How does a binder grip a surface where acidic and basic side chains lie close together among exposed loops? Polar groups give up water when buried, so they need suitable partners in return. Here the target is D-beta-hydroxybutyrate dehydrogenase from Geobacillus stearothermophilus, and the binder is a nanobody.

Target sequence: MMEHRTALITGAARGIGYEVAKTLAEHGANVVLVDLRQEEVEQAARSLRELGYEAVGVKCDVTVEQEVKQAINEAVNRGALMLS

Starting nanobody: QVQLQESGGGLVQAGGSLRLSCAASGRTDSIYRMGWFRQAPGKEREFVATIRWSDGSTYYTDSVKGRFTISRDNAKNTVYLQMNSLKPDDTAVYYCAARGRSSLANRPTEGYDYWGQGTQVTVSS

Structure prediction before any mutation:
């Protein structure tokens, strides 16, 4: 049950990651979409916002610790964090 | 623990412009979103526009897109609603509203726990 939680999803600009983010939003989660591809992840988040959901896209290279910390801080600032 | 004070309402001719302001005080560090709702006589209160505090992203109801602009002044904890090309159908009491960071809502139109007293906007033909 993702209702009223924030989920951080890696690889979320397209494909399976995007579909996971969309499904979690449909079940009540705020979603933070993370991907190395900045323009694509921003567009993916915009598409979820156009569907009426709270969504943000964050560029993050998951191999870089500082970028992972920044992405997690963004998710925590948006509410209780739930990682999938 | 957040107090909201609207200003800027009034009477304006159709086609004119008006700018509403909403100043927030109290626990303003807890604000996640601020926005505007309106209620016309005999109708239910409806969402107008909202801005997310962290990144300034905006969301509008369809009937005001292209005519209304929501913005914020970070230094003053104030949001504005610039209303252009006003129509008689825009006549309503406009309410400022805020969503705190503890809100459980996942849609920009929901989860507003703090409300101002409202300011009247009247658009004459």
């Amino acid at each position: 049950m993702m209702e009223h939680r924030t989920a951080l999803i890696t690889g979320a600009a397209r494909g399976i990651g995007y579909e996971v983010a969309k499904t979690l939003a449909e079940h009540g989660a705020n979603v933070v979409l993370v991907d190395l591809r900045q323009e694509e992840v921003e567009q993916a988040a915009r598409s979820l916002r156009e569907l009426g959901y709270e969504a943000v896209g964050v560029k993050c290279d998951v191999t870089v610790e500082q970028e992972v910390k920044q992405a997690i801080n963004e998710a925590v600032n948006r509410g209780a964090l739930m990682l999938s | 623990q957040v107090q909201l004070q609207e200003s800027g309402g009034g009477l304006v001719q159709a086609g004119g412009s008006l700018r509403l302001s909403c100043a927030a005080s109290g626990r303003t560090d807890s604000i996640y979103r601020m926005g505007w709702f309106r209620q016309a006589p005999g109708k239910e209160r409806e969402f107008v526009a909202t801005i997310r505090w962290s990144d300034g992203s905006t969301y509008y109801t369809d009937s005001v897109k292209g005519r209304f602009t929501i913005s914020r002044d970070n230094a003053k904890n104030t949001v504005y609603l610039q209303m252009n090309s006003l129509k008689p159908d825009d006549t309503a009491v406009y309410y400022c509203a805020a969503r705190g960071r503890s809100s459980l809502a996942n849609r920009p139109t929901e989860g507003y726990d703090y409300w101002g007293q409202g300011t009247q906007v009247t658009v004459s033909s």

All structures and binding outcomes come from a model's prediction and rating of each interface, not from measurement. Numbering runs sequentially along each chain, without an antibody scheme. Each variant is made from and compared with the baseline, the best design so far.

## Variant 1

What happens on changing Ser54 to Gly in CDR2 and Glu110 to Gly in CDR3?

Prediction: The variant scores below the starting design and is dropped. Neither docks reliably, so contacts cannot explain the difference.

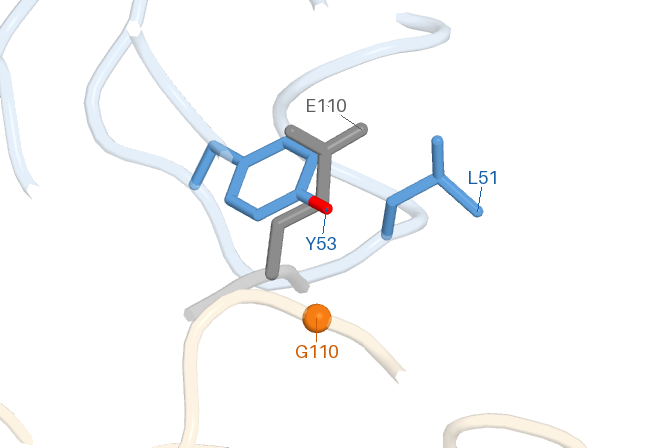
Glu110 to Gly near target Leu51 and Tyr53, with the old binder laid onto the new pose (old side chain gray, new orange, target blue). Each close-up shows one of several predicted models, with close polar atoms joined by dashes; only those that persist from model to model count as bonds in the text.

## Variant 2

How does a CDR2 charge reversal, Arg52 to Asp, fare?

Prediction: It is expected to impair binding, so Arg52 stays. Again, there is no dependable pose to interpret.

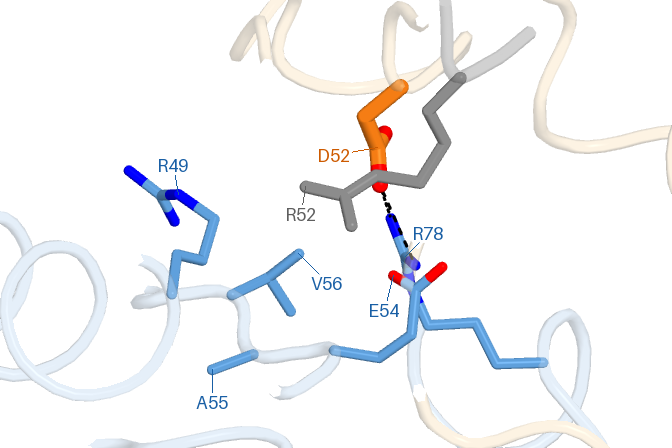
Arg52 to Asp, with target Arg49, Glu54 and Arg78.

## Variant 3

What follows from Ser57 to Asp in CDR2 with Pro108 to Ile in CDR3?

Prediction: The modelled interface improves greatly, and both changes enter the baseline. A well-defined pose emerges, with Asp57 forming a salt bridge to target Arg49. Ile108 lies against target Arg49, Gly52, Tyr53 and Glu54, and hydrogen-bonds to that glycine, backbone to backbone. Unlike proline, isoleucine has a backbone NH to donate, which may help, though neither change is tested alone.

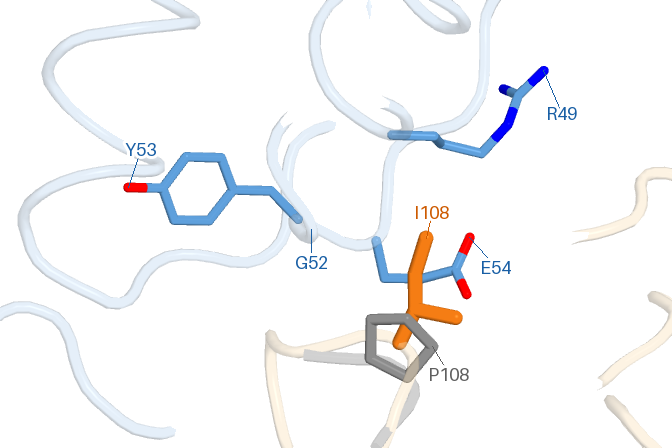
Pro108 to Ile, with target Arg49, Gly52, Tyr53 and Glu54.

## Variant 4

Does Gly100 to Asp in CDR3 make a difference?

Prediction: It scores about level with the baseline and is not kept. Neither residue contacts the target consistently, so the added charge apparently finds no partner.

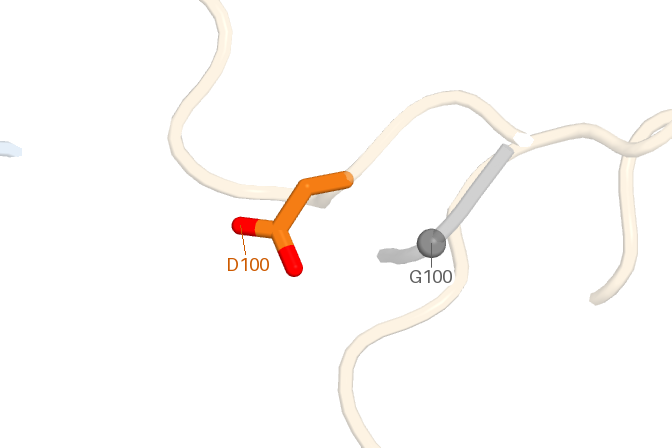
Gly100 to Asp, with no target residue near enough to draw.

## Variant 5

What is the effect of Asp57 to Ile with Arg107 to Val in CDR3?

Prediction: The modelled interface deteriorates sharply, and the baseline stands. Previously, Asp57 pairs with target Arg49 and Arg107 rests against target Tyr53; now the binder cannot be placed reliably. Isoleucine cannot form the salt bridge and valine lacks arginine's reach, so either could be responsible.

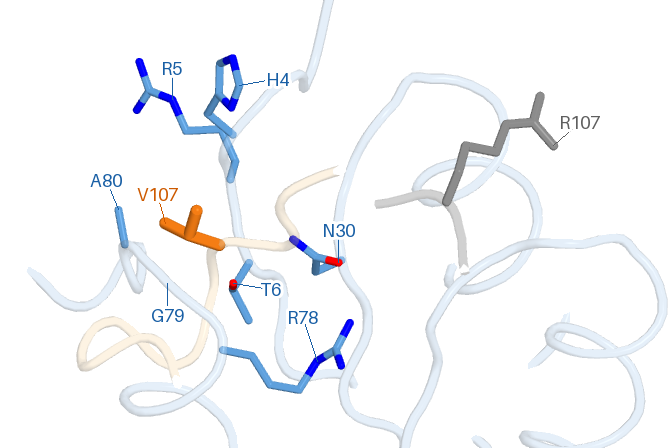
Arg107 to Val, laid onto the earlier pose, with target His4, Asn30 and Arg78.

## Variant 6

How does Ser54 to Gly fare alongside Leu104 to Ile in CDR3?

Prediction: The pair scores above the baseline and is carried forward. Ile104 meets target His4, as leucine does. Gly54 grazes target Asn77 and Arg78, whereas serine has no steady contact. Elsewhere, binder Asp55 gains a salt bridge to target Arg78, binder Tyr32 hydrogen-bonds to the backbone of target Gly79, and binder Arg33 escapes the like charge of target Arg49. Glycine's flexibility may let CDR2 settle, but the credit cannot be divided.

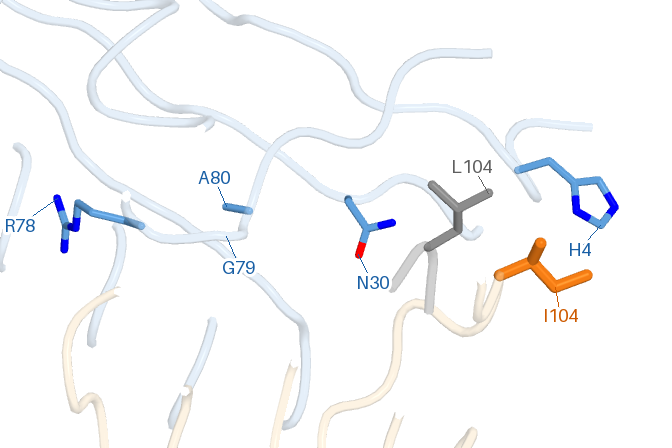
Leu104 to Ile, with target His4, Asn30 and Arg78.

## Variant 7

What does Ser103 to Thr do in CDR3?

Prediction: Modelled binding is essentially unchanged, and serine stays. Neither side chain holds a target contact, so the extra methyl seems to add nothing.

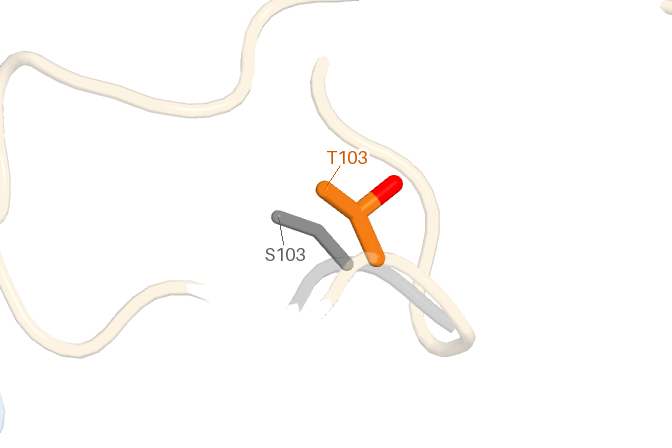
Ser103 to Thr, with no target residue in drawing range.

## Variant 8

What comes of Tyr32 to Leu in CDR1 with Asn106 to Met in CDR3?

Prediction: The variant scores far below the baseline and is discarded. Tyr32 hydrogen-bonds to target Glu54 and Gly79, while leucine only brushes the latter. Asn106 hydrogen-bonds to the target backbone at Ala25, Ala29 and Glu54, while methionine retains just a contact with target Gly28. The lost polar bonds probably matter, at one position or both.

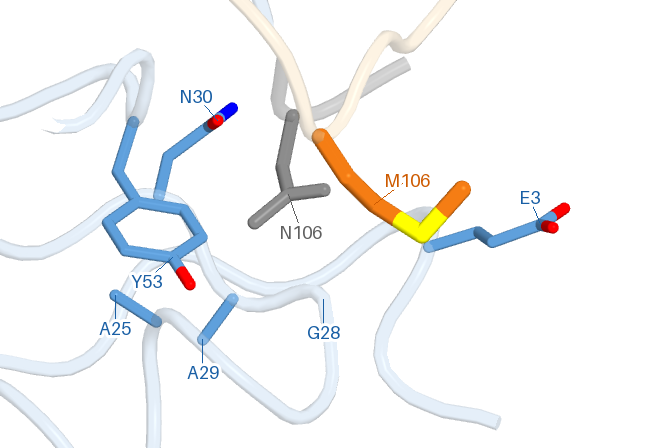
Asn106 to Met, with target Ala25, Gly28 and Ala29.

## Variant 9

How does the interface respond to Tyr59 to Phe in CDR2 with Arg107 to Asn?

Prediction: It deteriorates greatly in the model, and neither change is kept. The binder adopts a different pose. The ring at 59 still meets target Arg49 and Glu50 but trades target Gly52 for Arg46. Position 107 loses target Tyr53 and only skims Leu51. Either the missing hydroxyl or the shorter side chain could drive the shift.

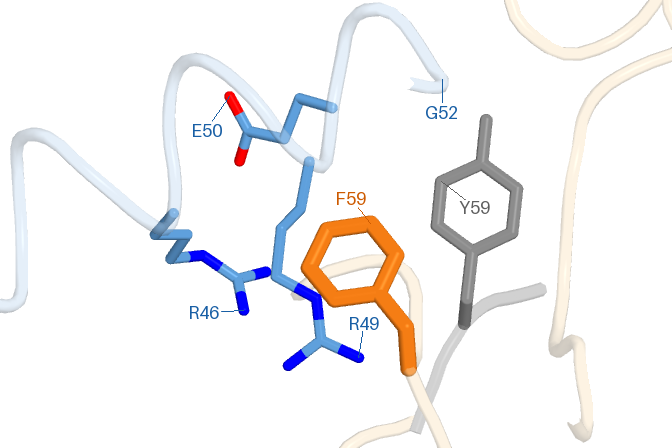
Tyr59 to Phe, with target Arg46, Arg49, Glu50 and Gly52.

## Variant 10

What about Tyr32 to Trp with Arg107 to Tyr?

Prediction: These changes are predicted to impair binding severely and are dropped. The baseline's contacts with target Glu54, Gly79 and Tyr53 give way to an uncertain pose. The new rings may fit poorly, but no contacts are available to confirm this.

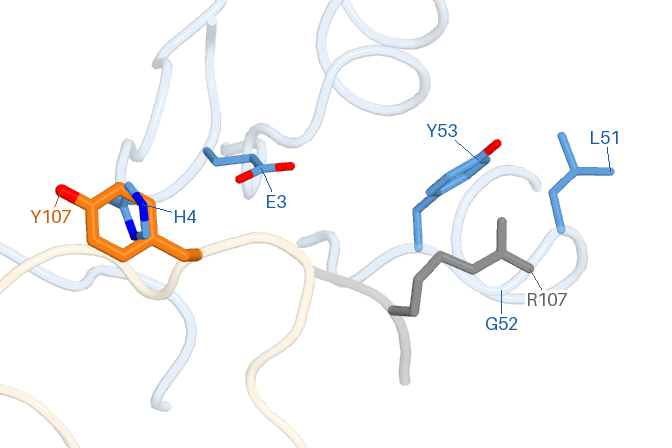
Arg107 to Tyr, laid onto the earlier pose, with target Leu51, Gly52 and Tyr53.

## Variant 11

Where does Asp55 to Thr in CDR2 leave the design?

Prediction: It scores far below the baseline, so Asp55 stays. Aspartate forms a salt bridge with target Arg78, whereas neutral threonine makes no lasting contact. Binder Tyr32 also leaves target Gly79 and hydrogen-bonds to target Arg78. The charge pair plausibly organizes this part of the interface.

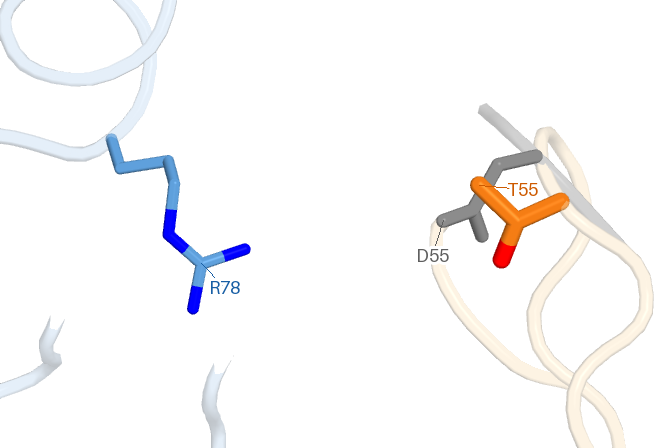
Asp55 to Thr, with target Arg78.

## Variant 12

What happens with Tyr59 to Leu?

Prediction: The modelled interface deteriorates, and tyrosine is retained. Its ring spreads over target Arg49, Glu50 and Gly52, while leucine scarcely reaches the first two. A broad, flat side chain seems to suit this helix end better.

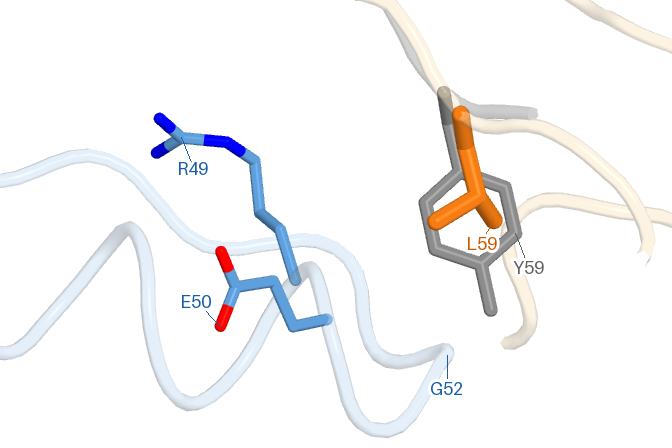
Tyr59 to Leu, with target Arg49, Glu50 and Gly52.

## Variant 13

How do Tyr32 to Phe and Asp55 to Lys fare together?

Prediction: They are expected to impair binding greatly, and the baseline holds. Phe32 leans on target Arg78, without tyrosine's hydrogen bonds. Lys55 loses the salt bridge to that arginine and lightly touches target Gly57 and Glu74. Given variant 11, removing Asp55 could be explanation enough.

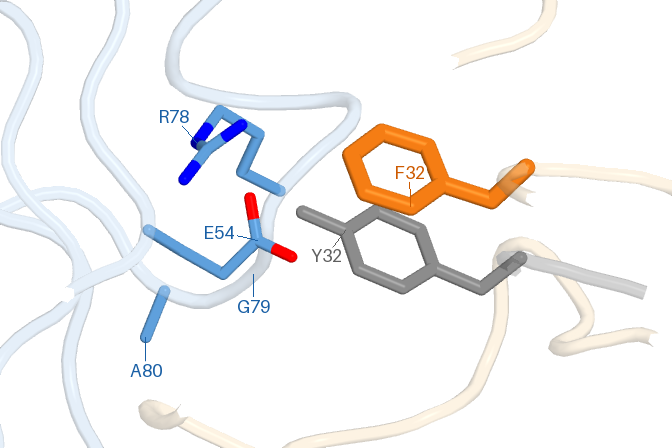
Tyr32 to Phe, with target Glu54, Arg78 and Gly79.

## Variant 14

What results from Arg99 to Ser with Ile104 to Thr, both in CDR3?

Prediction: The variant roughly ties the baseline and is not adopted. Position 99 loses its salt bridge to target Glu54, and binder Tyr32 loses its hydrogen bonds. However, Thr104 keeps the contact with target His4 and adds a backbone hydrogen bond to target Asn30, which binder Asn106 now also touches. Gains may offset losses.

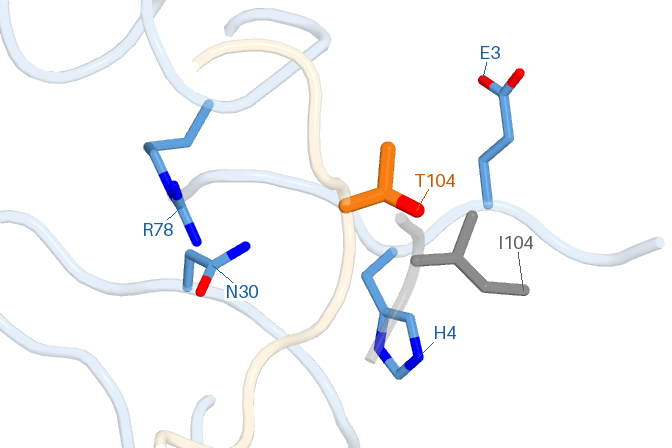
Ile104 to Thr, with target His4 and Asn30.

## Variant 15

What does Arg99 to Lys do?

Prediction: The modelled interface improves, and Lys99 joins the baseline. Both residues form a salt bridge with target Glu54, but binder Arg33 now also presses against that glutamate. Lysine's smaller charged tip may leave it more room.

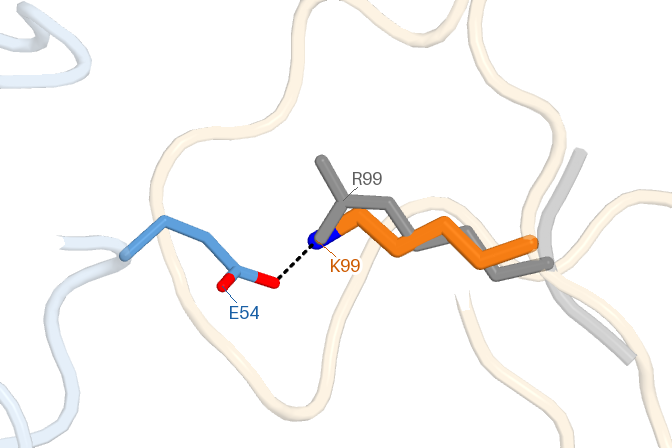
Arg99 to Lys, with target Glu54.

## Variant 16

How does Ser103 to Gly compare?

Prediction: Computed binding holds about steady, so serine remains. A glancing contact with target His4 becomes a backbone hydrogen bond, and binder Ile104 reaches target Asn30. The contacts do not explain why this brings no advantage.

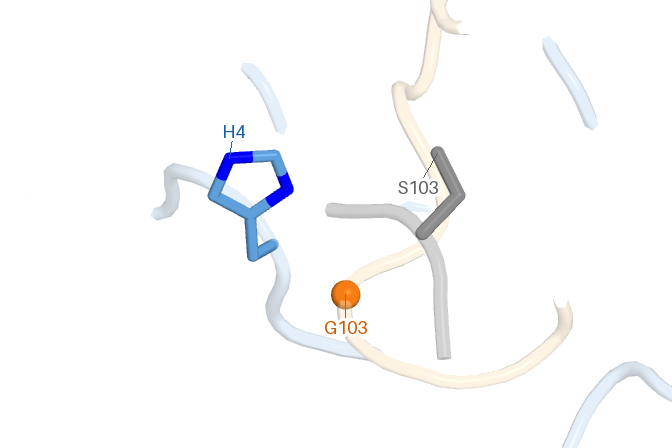
Ser103 to Gly, with target His4.

## What the target wants

The best design scores far above the start and has a confidently modelled interface. It carries Ser54 to Gly, Ser57 to Asp, Arg99 to Lys, Leu104 to Ile and Pro108 to Ile.

Final nanobody: QVQLQESGGGLVQAGGSLRLSCAASGRTDSIYRMGWFRQAPGKEREFVATIRWGDGDTYYTDSVKGRFTISRDNAKNTVYLQMNSLKPDDTAVYYCAAKGRSSIANRITEGYDYWGQGTQVTVSS

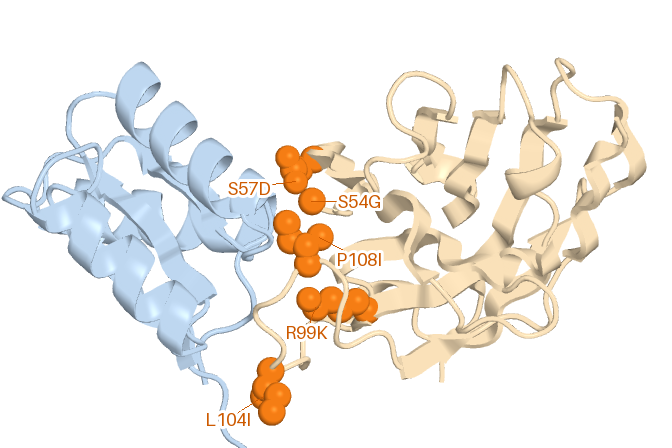
The final complex, with the target pale blue, the binder pale orange and side chains that differ from the start as orange spheres.

The predictions favor charges matched locally. Acidic binder residues at 55 and 57 face target Arg78 and Arg49, although only Asp57 retains its salt bridge in the final model. Basic binder residues Arg33, Arg52 and Lys99 pair with target Glu54, and lysine is preferred to arginine at 99.

They also favor hydrogen bonds to the target's loop backbone, supplied by binder Tyr32, Asn106 and Ile108, along with a broad ring at binder position 59 and the long Arg107 against target Tyr53. Evidence for binder positions 32, 57, 106, 107 and 108 comes only from paired changes, as does that for Gly54 and Ile104.

The models argue against removing the acid at binder position 55, reversing the charge at 52 or shrinking Tyr59 to leucine, and every variant replacing Arg107 scores far lower. The changes tried at binder positions 100 and 103 offer no clear predicted benefit.